# Reading the interface of a minibinder against restriction endonuclease subunit R

The target is restriction endonuclease subunit R from Cyanobacteriota, or possibly one domain of it: MTILNARNLSLEEVHRLFGFQKQYNDSFSNYLSLEPLTEAEQQELKQIQHDFDRYLTAGKVSEGQVKFLAVAPLLRLAGFYRYPIEIALEENIADIEVEDEDIKIKGRFDILAISKAKHTKPQIYFWVLLIESKNSQIDISTGLPQLLTYAYKNLDNQKSVWGLATNGRSYQFVYIEQGNPPIYYLLPELNLMEREGSSQLLQVLKAICQL

The starting design is a minibinder of 76 residues: MSRRLDDEERAELLDKLKRKLFPFYFRRFGPNYDMDEFERLFAEFVREVRGIYDEDEIRRRFREFKRRLKERWARQ

The two are predicted to dock like this:
């Protein structure tokens, strides 16, 4: 029995173990109805940018700071703090068995948003968004193996799962679909420190919150 | 202790098992997999469990099916 941790898996290993196929999609509008931001939301977003930029200017921003200073305020502003959303932090996934390889995969997600108003199966709530954060200096692609691994476990319960990998500055959304092969779609990378990108980032989060 | 599935539950189980079979097949043949071959392979399993509605028996036969595939592929 080989025990692996999702945090240590490469994207190549995740593709091999689960059969994921990578795709790209150029438009969030294929999946989401994006609404214009209110003036109040634009003002709040500027404050988040300003506050986070001060830390970026000072140097490396730790993973904990990324979560606290960028991810959390964005989620609050997008509506993730309100019913029916419940946020779970740093919980272990159920073990994933790959019996023919004699492998067990363990892992612990950073942030999972579920909807308490929606069940995928009896006693299983709908997974709205799965988030993996890194410190400001890490390539956000390093979060993809973890997102795919955790999503794969839940694809028995729902046909698709949204994921987000971030280092506080860059935001990579991924739409993960059940299938043969299972497919994940990389959406356009968004940047909190850019005017248009940051507005779209909040619009996307708001749209996902409403799923 | 086995549970007899209804038609919808059986279809859902078979769909789930198909999704488990794909990565098993993929690990043998890599990124150049043949989707038509995979579909034919799963059809073999569906025929083996035709008329079986016991969940535990279907799952047991699926494990045996994968074992036989692994042996078949080892001889190639």
């Amino acid at each position: 029995m080989t025990i692996l941790n999702a945090r240590n898996l490469s994207l190549e290993e995740v593709h091999r173990l689960f059969g994921f196929q990578k795709q790209y999609n150029d438009s969030f509008s294929n999946y989401l109805s994006l609404e214009p931001l209110t003036e109040a939301e634009q003002q709040e977003l500027k404050q988040i940018q300003h506050d986070f930029d001060r830390y970026l200017t000072a140097g490396k921003v730790s993973e904990g700071q990324v979560k606290f200073l960028a991810v959390a305020p964005l989620l609050r502003l997008a509506g993730f703090y309100r019913y029916p959303i419940e946020i779970a932090l740093e919980e272990n996934i159920a073990d994933i068995e790959v019996e023919d390889e004699d492998i067990k995969i363990k892992g612990r997600f950073d942030i999972l948003a579920i909807s308490k108003a929606k069940h995928t199966k009896p006693q299983i709530y709908f997974w709205v968004l799965l988030i993996e954060s890194k410190n400001s200096q890490i390539d956000i692609s390093t979060g993809l193996p973890q997102l795919l691994t955790y999503a794969y476990k839940n694809l028995d319960n729902q046909k698709s799962v949204w994921g987000l990998a971030t280092n506080g500055r860059s935001y990579q959304f991924v739409y993960i679909e059940q299938g043969n092969p299972p497919i994940y779609y990389l959406l356009p990378e968004l940047n909190l420190m850019e005017r248009e990108g940051s507005s779209q980032l909040l619009q996307v989060l708001k749209a996902i919150c409403q799923l | 202790m086995s549970r007899r599935l209804d038609d919808e539950e059986r279809a859902e189980l078979l769909d789930k098992l198909k999704r488990k079979l794909f990565p098993f097949y993929f690990r043998r043949f890599g990124p150049n997999y043949d989707m038509d071959e995979f579909e034919r392979l799963f059809a073999e399993f569906v025929r083996e469990v035709r008329g079986i509605y016991d969940e535990d028996e279907i799952r047991r036969r699926f494990r045996e099916f994968k074992r036989r595939l692994k042996e078949r592929w080892a001889r190639q």

The site on the target includes a helix end and adjoining loop at Arg16 to Gly19, an acidic loop around Asp100, a helix bearing Asp156, and a loop from Gln178 to Pro182. The binder meets it mainly through its first helix. All structures and binding outcomes here come from computation, with none measured by experiment. Each trial alters the parent sequence, meaning the best design so far.

## The first helix beside target Asp156

Trial 1. Is Lys16Ile likely to make the binder stickier toward the target?

Prediction: Yes, likely stickier. Binder Lys16, on the first helix, rests against target Asp156, while isoleucine only grazes target Lys121 and Asp156. Removing a positive charge near Lys121 may help, though the contacts do not clearly explain the gain. Ile16 is carried forward.

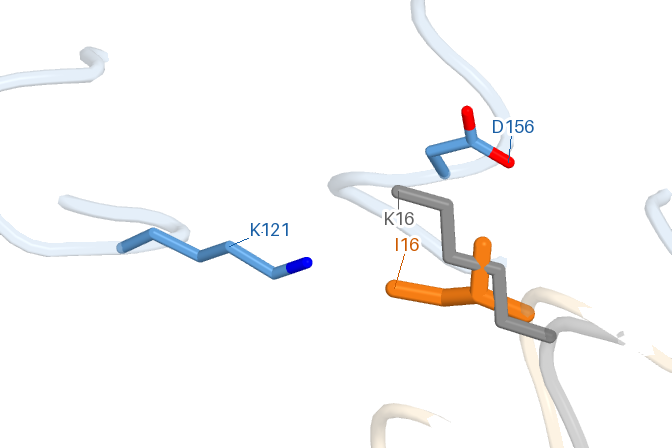
Lys16Ile is shown with target Lys121 and Asp156, with the old side chain gray, the new one orange and target residues blue. The close-ups each come from a single predicted structure, whose polar contacts are dashed; some don't hold up in repeat predictions, and the text doesn't count them.

Trial 2. Would you expect Lys20Arg to destabilise the binder–target complex?

Prediction: No, the complex is likely stabilised. Arginine keeps the salt bridge that lysine makes from the first helix to target Asp156, and also lies against target Tyr152. Its flat, charged guanidinium group plausibly suits both an acid and an aromatic ring. Binder Arg19 gains its own salt bridge to Asp156. Arg20 joins the parent sequence.

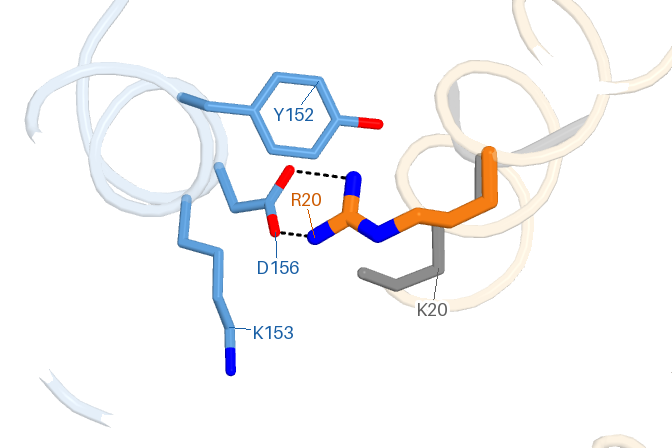
Lys20Arg is shown with target Tyr152, Lys153 and Asp156.

## The first helix facing target Asp100 and Arg16 to Gly19

Trial 3. Should you worry that Phe24Arg might wreck binding?

Prediction: Yes, binding is expected to worsen greatly. Binder Phe24 sits against target Asp100, and with arginine there the binder cannot be placed reliably. A nearby acid does not guarantee a useful salt bridge, and the ring may supply packing that a flexible, charged chain cannot. Phe24 stays.

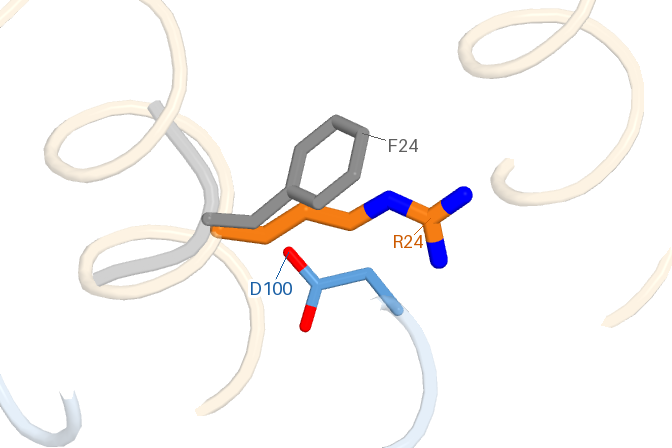
Phe24Arg is shown beside target Asp100.

Trial 4. Can the Pro23Ala + Phe26Tyr variant out-bind the parent sequence?

Prediction: Yes, in the model it can. Both new residues keep the old partners: target Phe18 for position 23, and target Arg16 and Gly19 for position 26. Binder Arg27 trades contact with target Arg16 for target Leu17 and Val98. Alanine may make the helix more regular than proline does, while tyrosine preserves an aromatic ring, but their contributions cannot be separated. Both are kept.

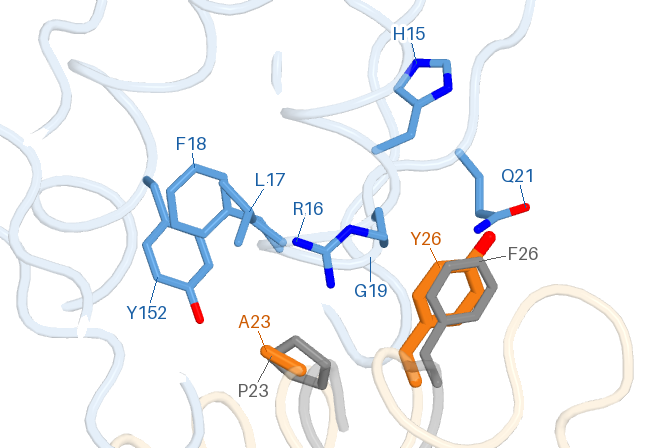
Pro23Ala + Phe26Tyr is shown with target His15 to Gly19, Gln21 and Tyr152.

## Contacts with target Tyr152, Asp156 and Asn180

Trial 5. Suppose someone swaps in Arg20Lys. Is that an upgrade for binding?

Prediction: No, a large predicted downgrade. Lysine still pairs with target Asp156 but loses arginine's contact with target Tyr152. Positive charge therefore seems to be only part of what this position needs. The parent sequence keeps Arg20.

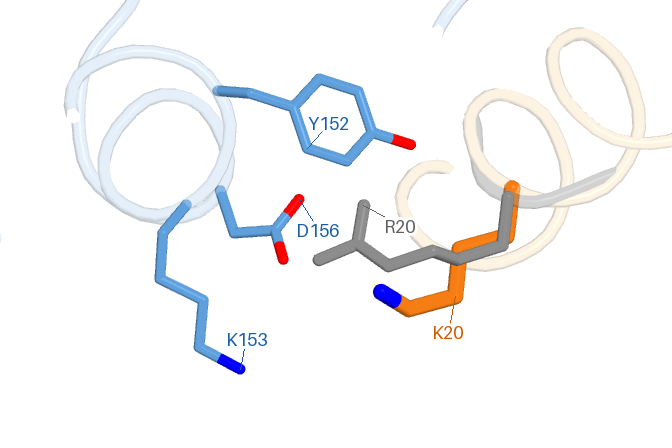
Arg20Lys is shown with target Tyr152, Lys153 and Asp156.

Trial 6. Could Arg20Val cost the binder some of its grip on the target?

Prediction: Yes, the modelled grip loosens sharply. Short, uncharged valine cannot bridge to target Asp156 and scarcely reaches target Tyr152. Binder Phe22 also loses contact with target Asn180 and Pro182. New contacts from binder Lys18 and Arg19 to Asn180 apparently fail to compensate, and the change is dropped.

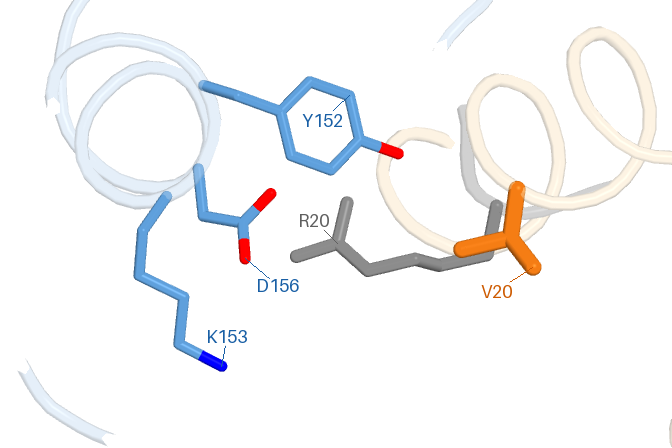
Arg20Val is shown with target Tyr152, Lys153 and Asp156.

Trial 7. Is Met35Gln + Phe42Ala likely to make the binder stickier?

Prediction: Yes, likely stickier. Both positions lie on the second helix. Where Met35 leans on target Asn180, glutamine's amide forms a hydrogen bond to that residue's backbone. Position 42 has no steady target contact before or after. Binder Lys18 now meets Asn180, and binder Phe22 gains contact with target Gly19. The hydrogen bond is a plausible contributor, but removing a bulky ring could also adjust the binder's own packing. Both changes are carried forward.

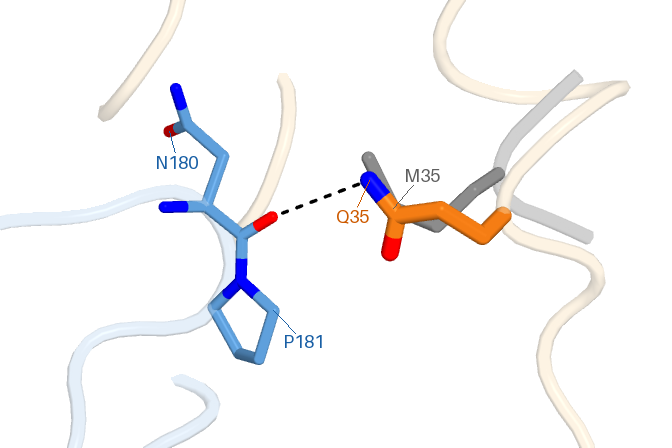
Met35Gln is shown with target Asn180 and Pro181.

Trial 8. Would you expect Arg20Lys to destabilise the complex formed by this updated parent sequence?

Prediction: Yes, the complex is likely destabilised, though less severely than in trial 5. Again the salt bridge to target Asp156 survives and the contact with target Tyr152 disappears. The repeat supports the inference that arginine is valuable because it engages both. Arg20 remains.

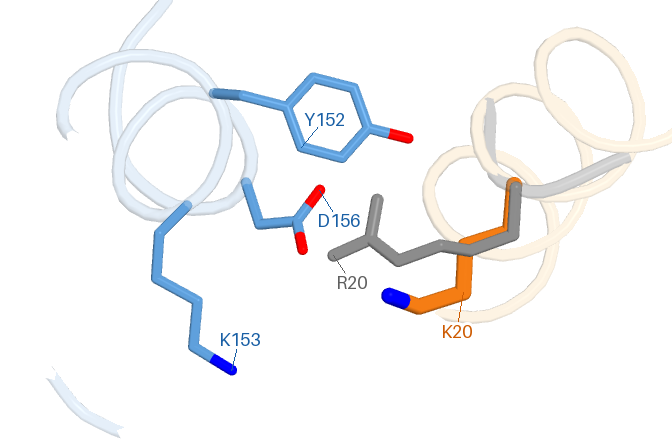
Arg20Lys is shown beside target Tyr152, Lys153 and Asp156.

## Around the target's acidic loop

Trial 9. Is there reason to fear that Tyr26Arg + Arg27Gln might wreck binding?

Prediction: Yes, binding is expected to be much worse. In the parent sequence, Tyr26 covers target Arg16 and Gly19. Binder Arg27 forms a salt bridge with target Asp100, touches target Leu17 and Val98, and hydrogen-bonds to the Leu17 backbone. The variant has no dependable bound arrangement. Placing a positive charge near target Arg16 and removing one near Asp100 could each hurt. Neither change is kept.

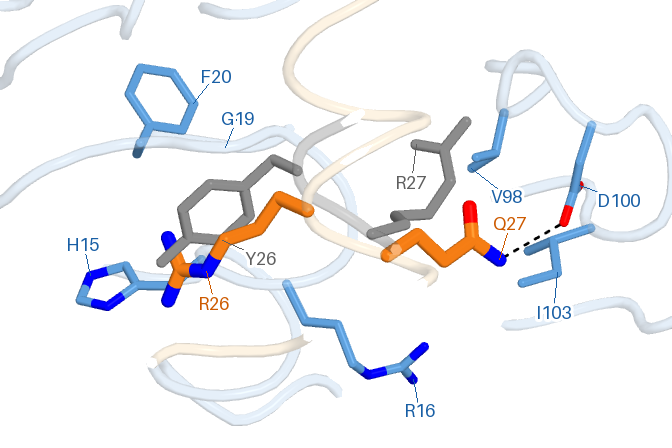
Tyr26Arg + Arg27Gln is shown with target residues including Arg16, Gly19, Val98 and Asp100.

Trial 10. Can the Lys70Tyr variant out-bind the parent sequence?

Prediction: No, the two roughly tie in computed binding. Lys70, on the binder's third helix, hydrogen-bonds to the backbone of target Asp100, whereas tyrosine makes no lasting target contact. That bond appears dispensable, perhaps because water can satisfy the same groups. The parent sequence retains Lys70.

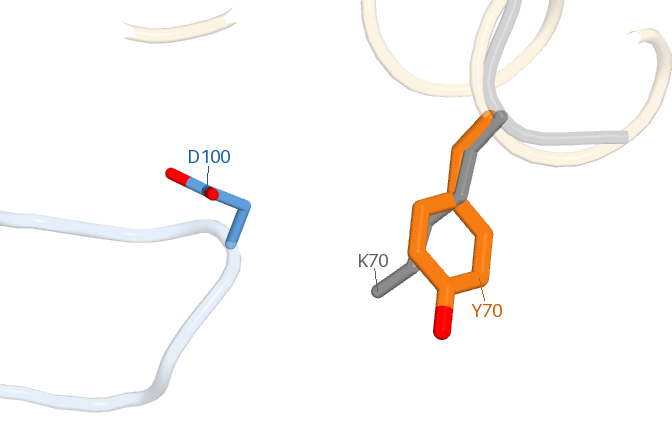
Lys70Tyr is shown beside target Asp100.

## The surface around target Gly19 and Pro181

Trial 11. Suppose someone swaps in Phe22Leu + Lys70Gln. Is that an upgrade for binding?

Prediction: No, a steep downgrade is expected. Phe22, on the first helix, spans target Gly19, Asn180, Pro181 and Pro182, but leucine reaches only Asn180 and Pro181. Binder Tyr33, Gln35 and Phe38 also lose their contacts with that loop. Gln70 merely brushes target Asp100, without lysine's hydrogen bond. Trial 10 makes the lost ring the likelier cause, although leucine is not tested alone. Both changes are discarded.

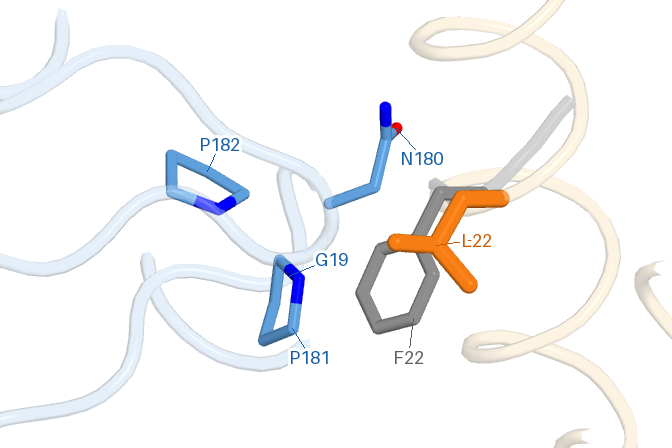
Phe22Leu is shown with target Gly19, Asn180, Pro181 and Pro182.

Trial 12. Could Glu12Leu + Phe22Asp cost the binder some of its grip?

Prediction: Yes, the computed grip is far looser. Binder Glu12, on the first helix, only skims target Lys121, while Phe22 lies across target Gly19 and Asn180 to Pro182. With both replaced, no convincing placement emerges. A small, charged aspartate probably suits the proline surface poorly, but this pair alone cannot assign the blame. The parent sequence stands.

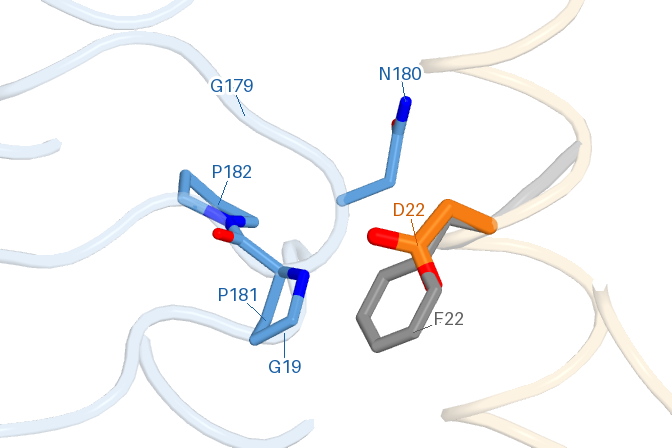
Phe22Asp is shown with target Gly19 and Gly179 to Pro182, with the variant laid onto the parent sequence's pose.

Trial 13. Is Tyr26Leu likely to make the binder stickier toward the target?

Prediction: No, likely far less sticky. Leucine keeps tyrosine's contact with target Gly19 but not with target Arg16, and binder Phe22 slips off target Gly19 and Pro182. New contacts with the acidic loop seem not to make up the loss. A broad ring may fit against arginine better than a branched chain does. Tyr26 stays.

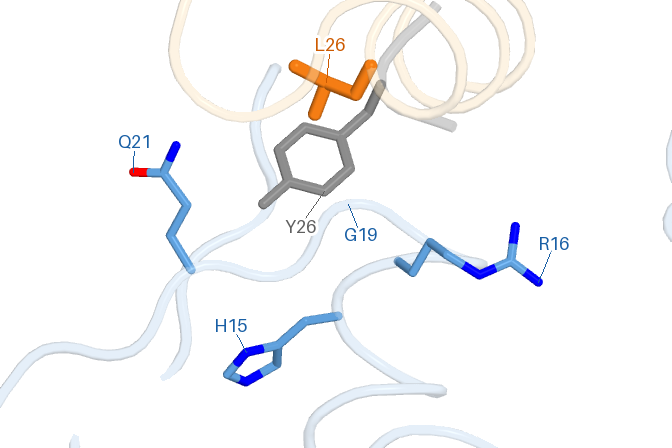
Tyr26Leu is shown with target His15, Arg16, Gly19 and Gln21.

Trial 14. Would you expect Phe22Trp + Lys66Met to destabilise the complex?

Prediction: No, its stability likely stays about the same. Tryptophan keeps phenylalanine's partners and adds a hydrogen bond to the backbone of target Gly19. On the third helix, Met66 gives up lysine's salt bridge with target Glu99, and elsewhere binder Tyr33 leaves target Pro181. Gains and losses may cancel, or each may matter little. Neither change is adopted.

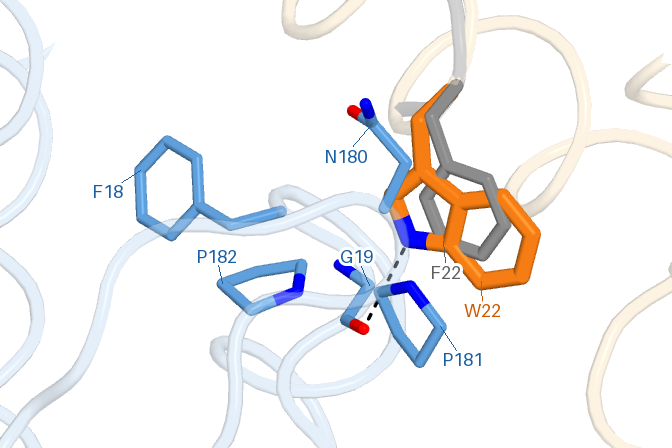
Phe22Trp is shown with target Phe18, Gly19 and Asn180 to Pro182.

## The first helix between the target's loops

Trial 15. Should you worry that Arg27Tyr might wreck binding?

Prediction: Yes, modelled binding worsens greatly. Tyrosine touches target Arg16, Leu17 and Glu99 and makes a backbone hydrogen bond with Arg16. However, arginine's salt bridge to target Asp100 and hydrogen bond to Leu17 vanish, and binder Arg20 loses target Tyr152. A long, positive side chain seems better suited to linking the helix end with the acidic loop. Arg27 is retained.

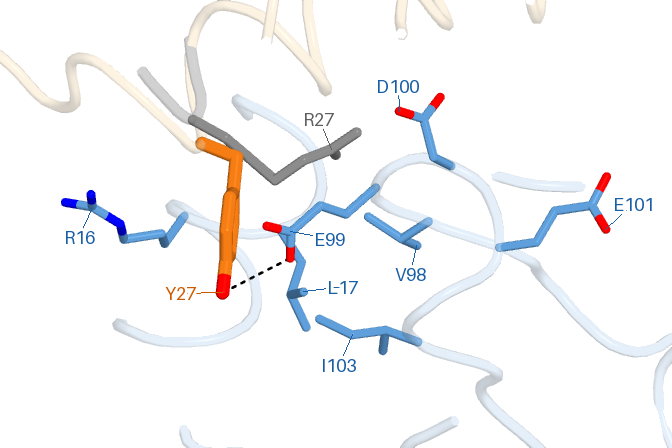
Arg27Tyr is shown with target Arg16, Leu17, Val98 to Glu101 and Ile103.

Trial 16. Can the Phe22Asp variant out-bind the parent sequence?

Prediction: No, it is expected to fall far short. Without the ring against target Gly19 and Asn180 to Pro182, the binder again finds no trustworthy position. Aspartate alone thus reproduces the result of trial 12, probably by removing nonpolar packing and introducing a charge that is costly to bury. Phe22 stays.

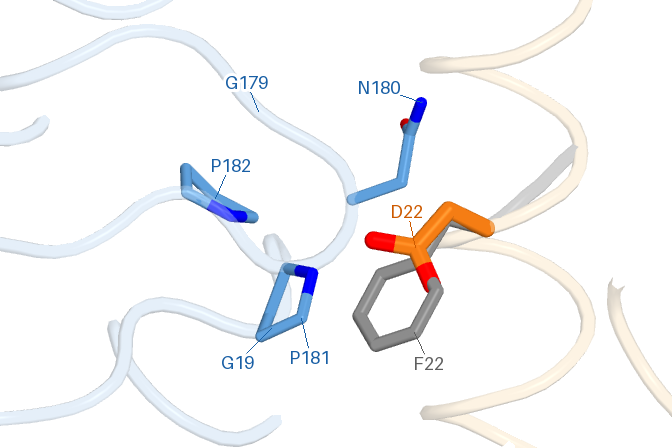
Phe22Asp is shown with target Gly19 and Gly179 to Pro182, with the variant superimposed on the parent sequence's pose.

## The whole interface

The best design comes from trial 7 and carries Lys16Ile + Lys20Arg + Pro23Ala + Phe26Tyr + Met35Gln + Phe42Ala. Its interface is modelled with confidence, and its predicted binding is far better than that of the starting design.

Its sequence is: MSRRLDDEERAELLDILKRRLFAFYYRRFGPNYDQDEFERLAAEFVREVRGIYDEDEIRRRFREFKRRLKERWARQ

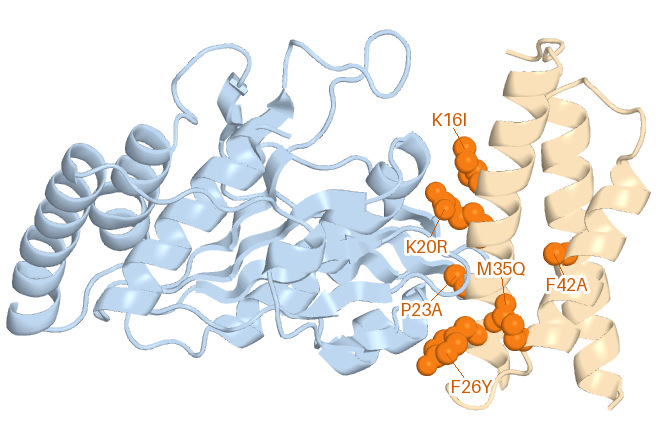
The whole complex is shown with the target pale blue, the binder pale orange and the side chains that differ from the start as orange spheres.

The predictions favor an interface carried by the binder's first helix. They favor arginine at position 20, reaching target Tyr152 and Asp156, and at position 27, linking target Leu17 and Asp100. They also favor aromatic rings at position 22 against the proline loop and at position 26 over target Arg16 and Gly19, and prefer phenylalanine to arginine at position 24.

Around this core, binder Ile16 improves predicted binding, while Ala23 with Tyr26 and Gln35 with Ala42 are supported as improvements only in pairs. The hydrogen bond from binder Lys70 appears optional. The changes to avoid, by these predictions, are replacing the central rings with leucine or charged residues and giving up either key arginine, even for a lysine at position 20 that preserves the charge.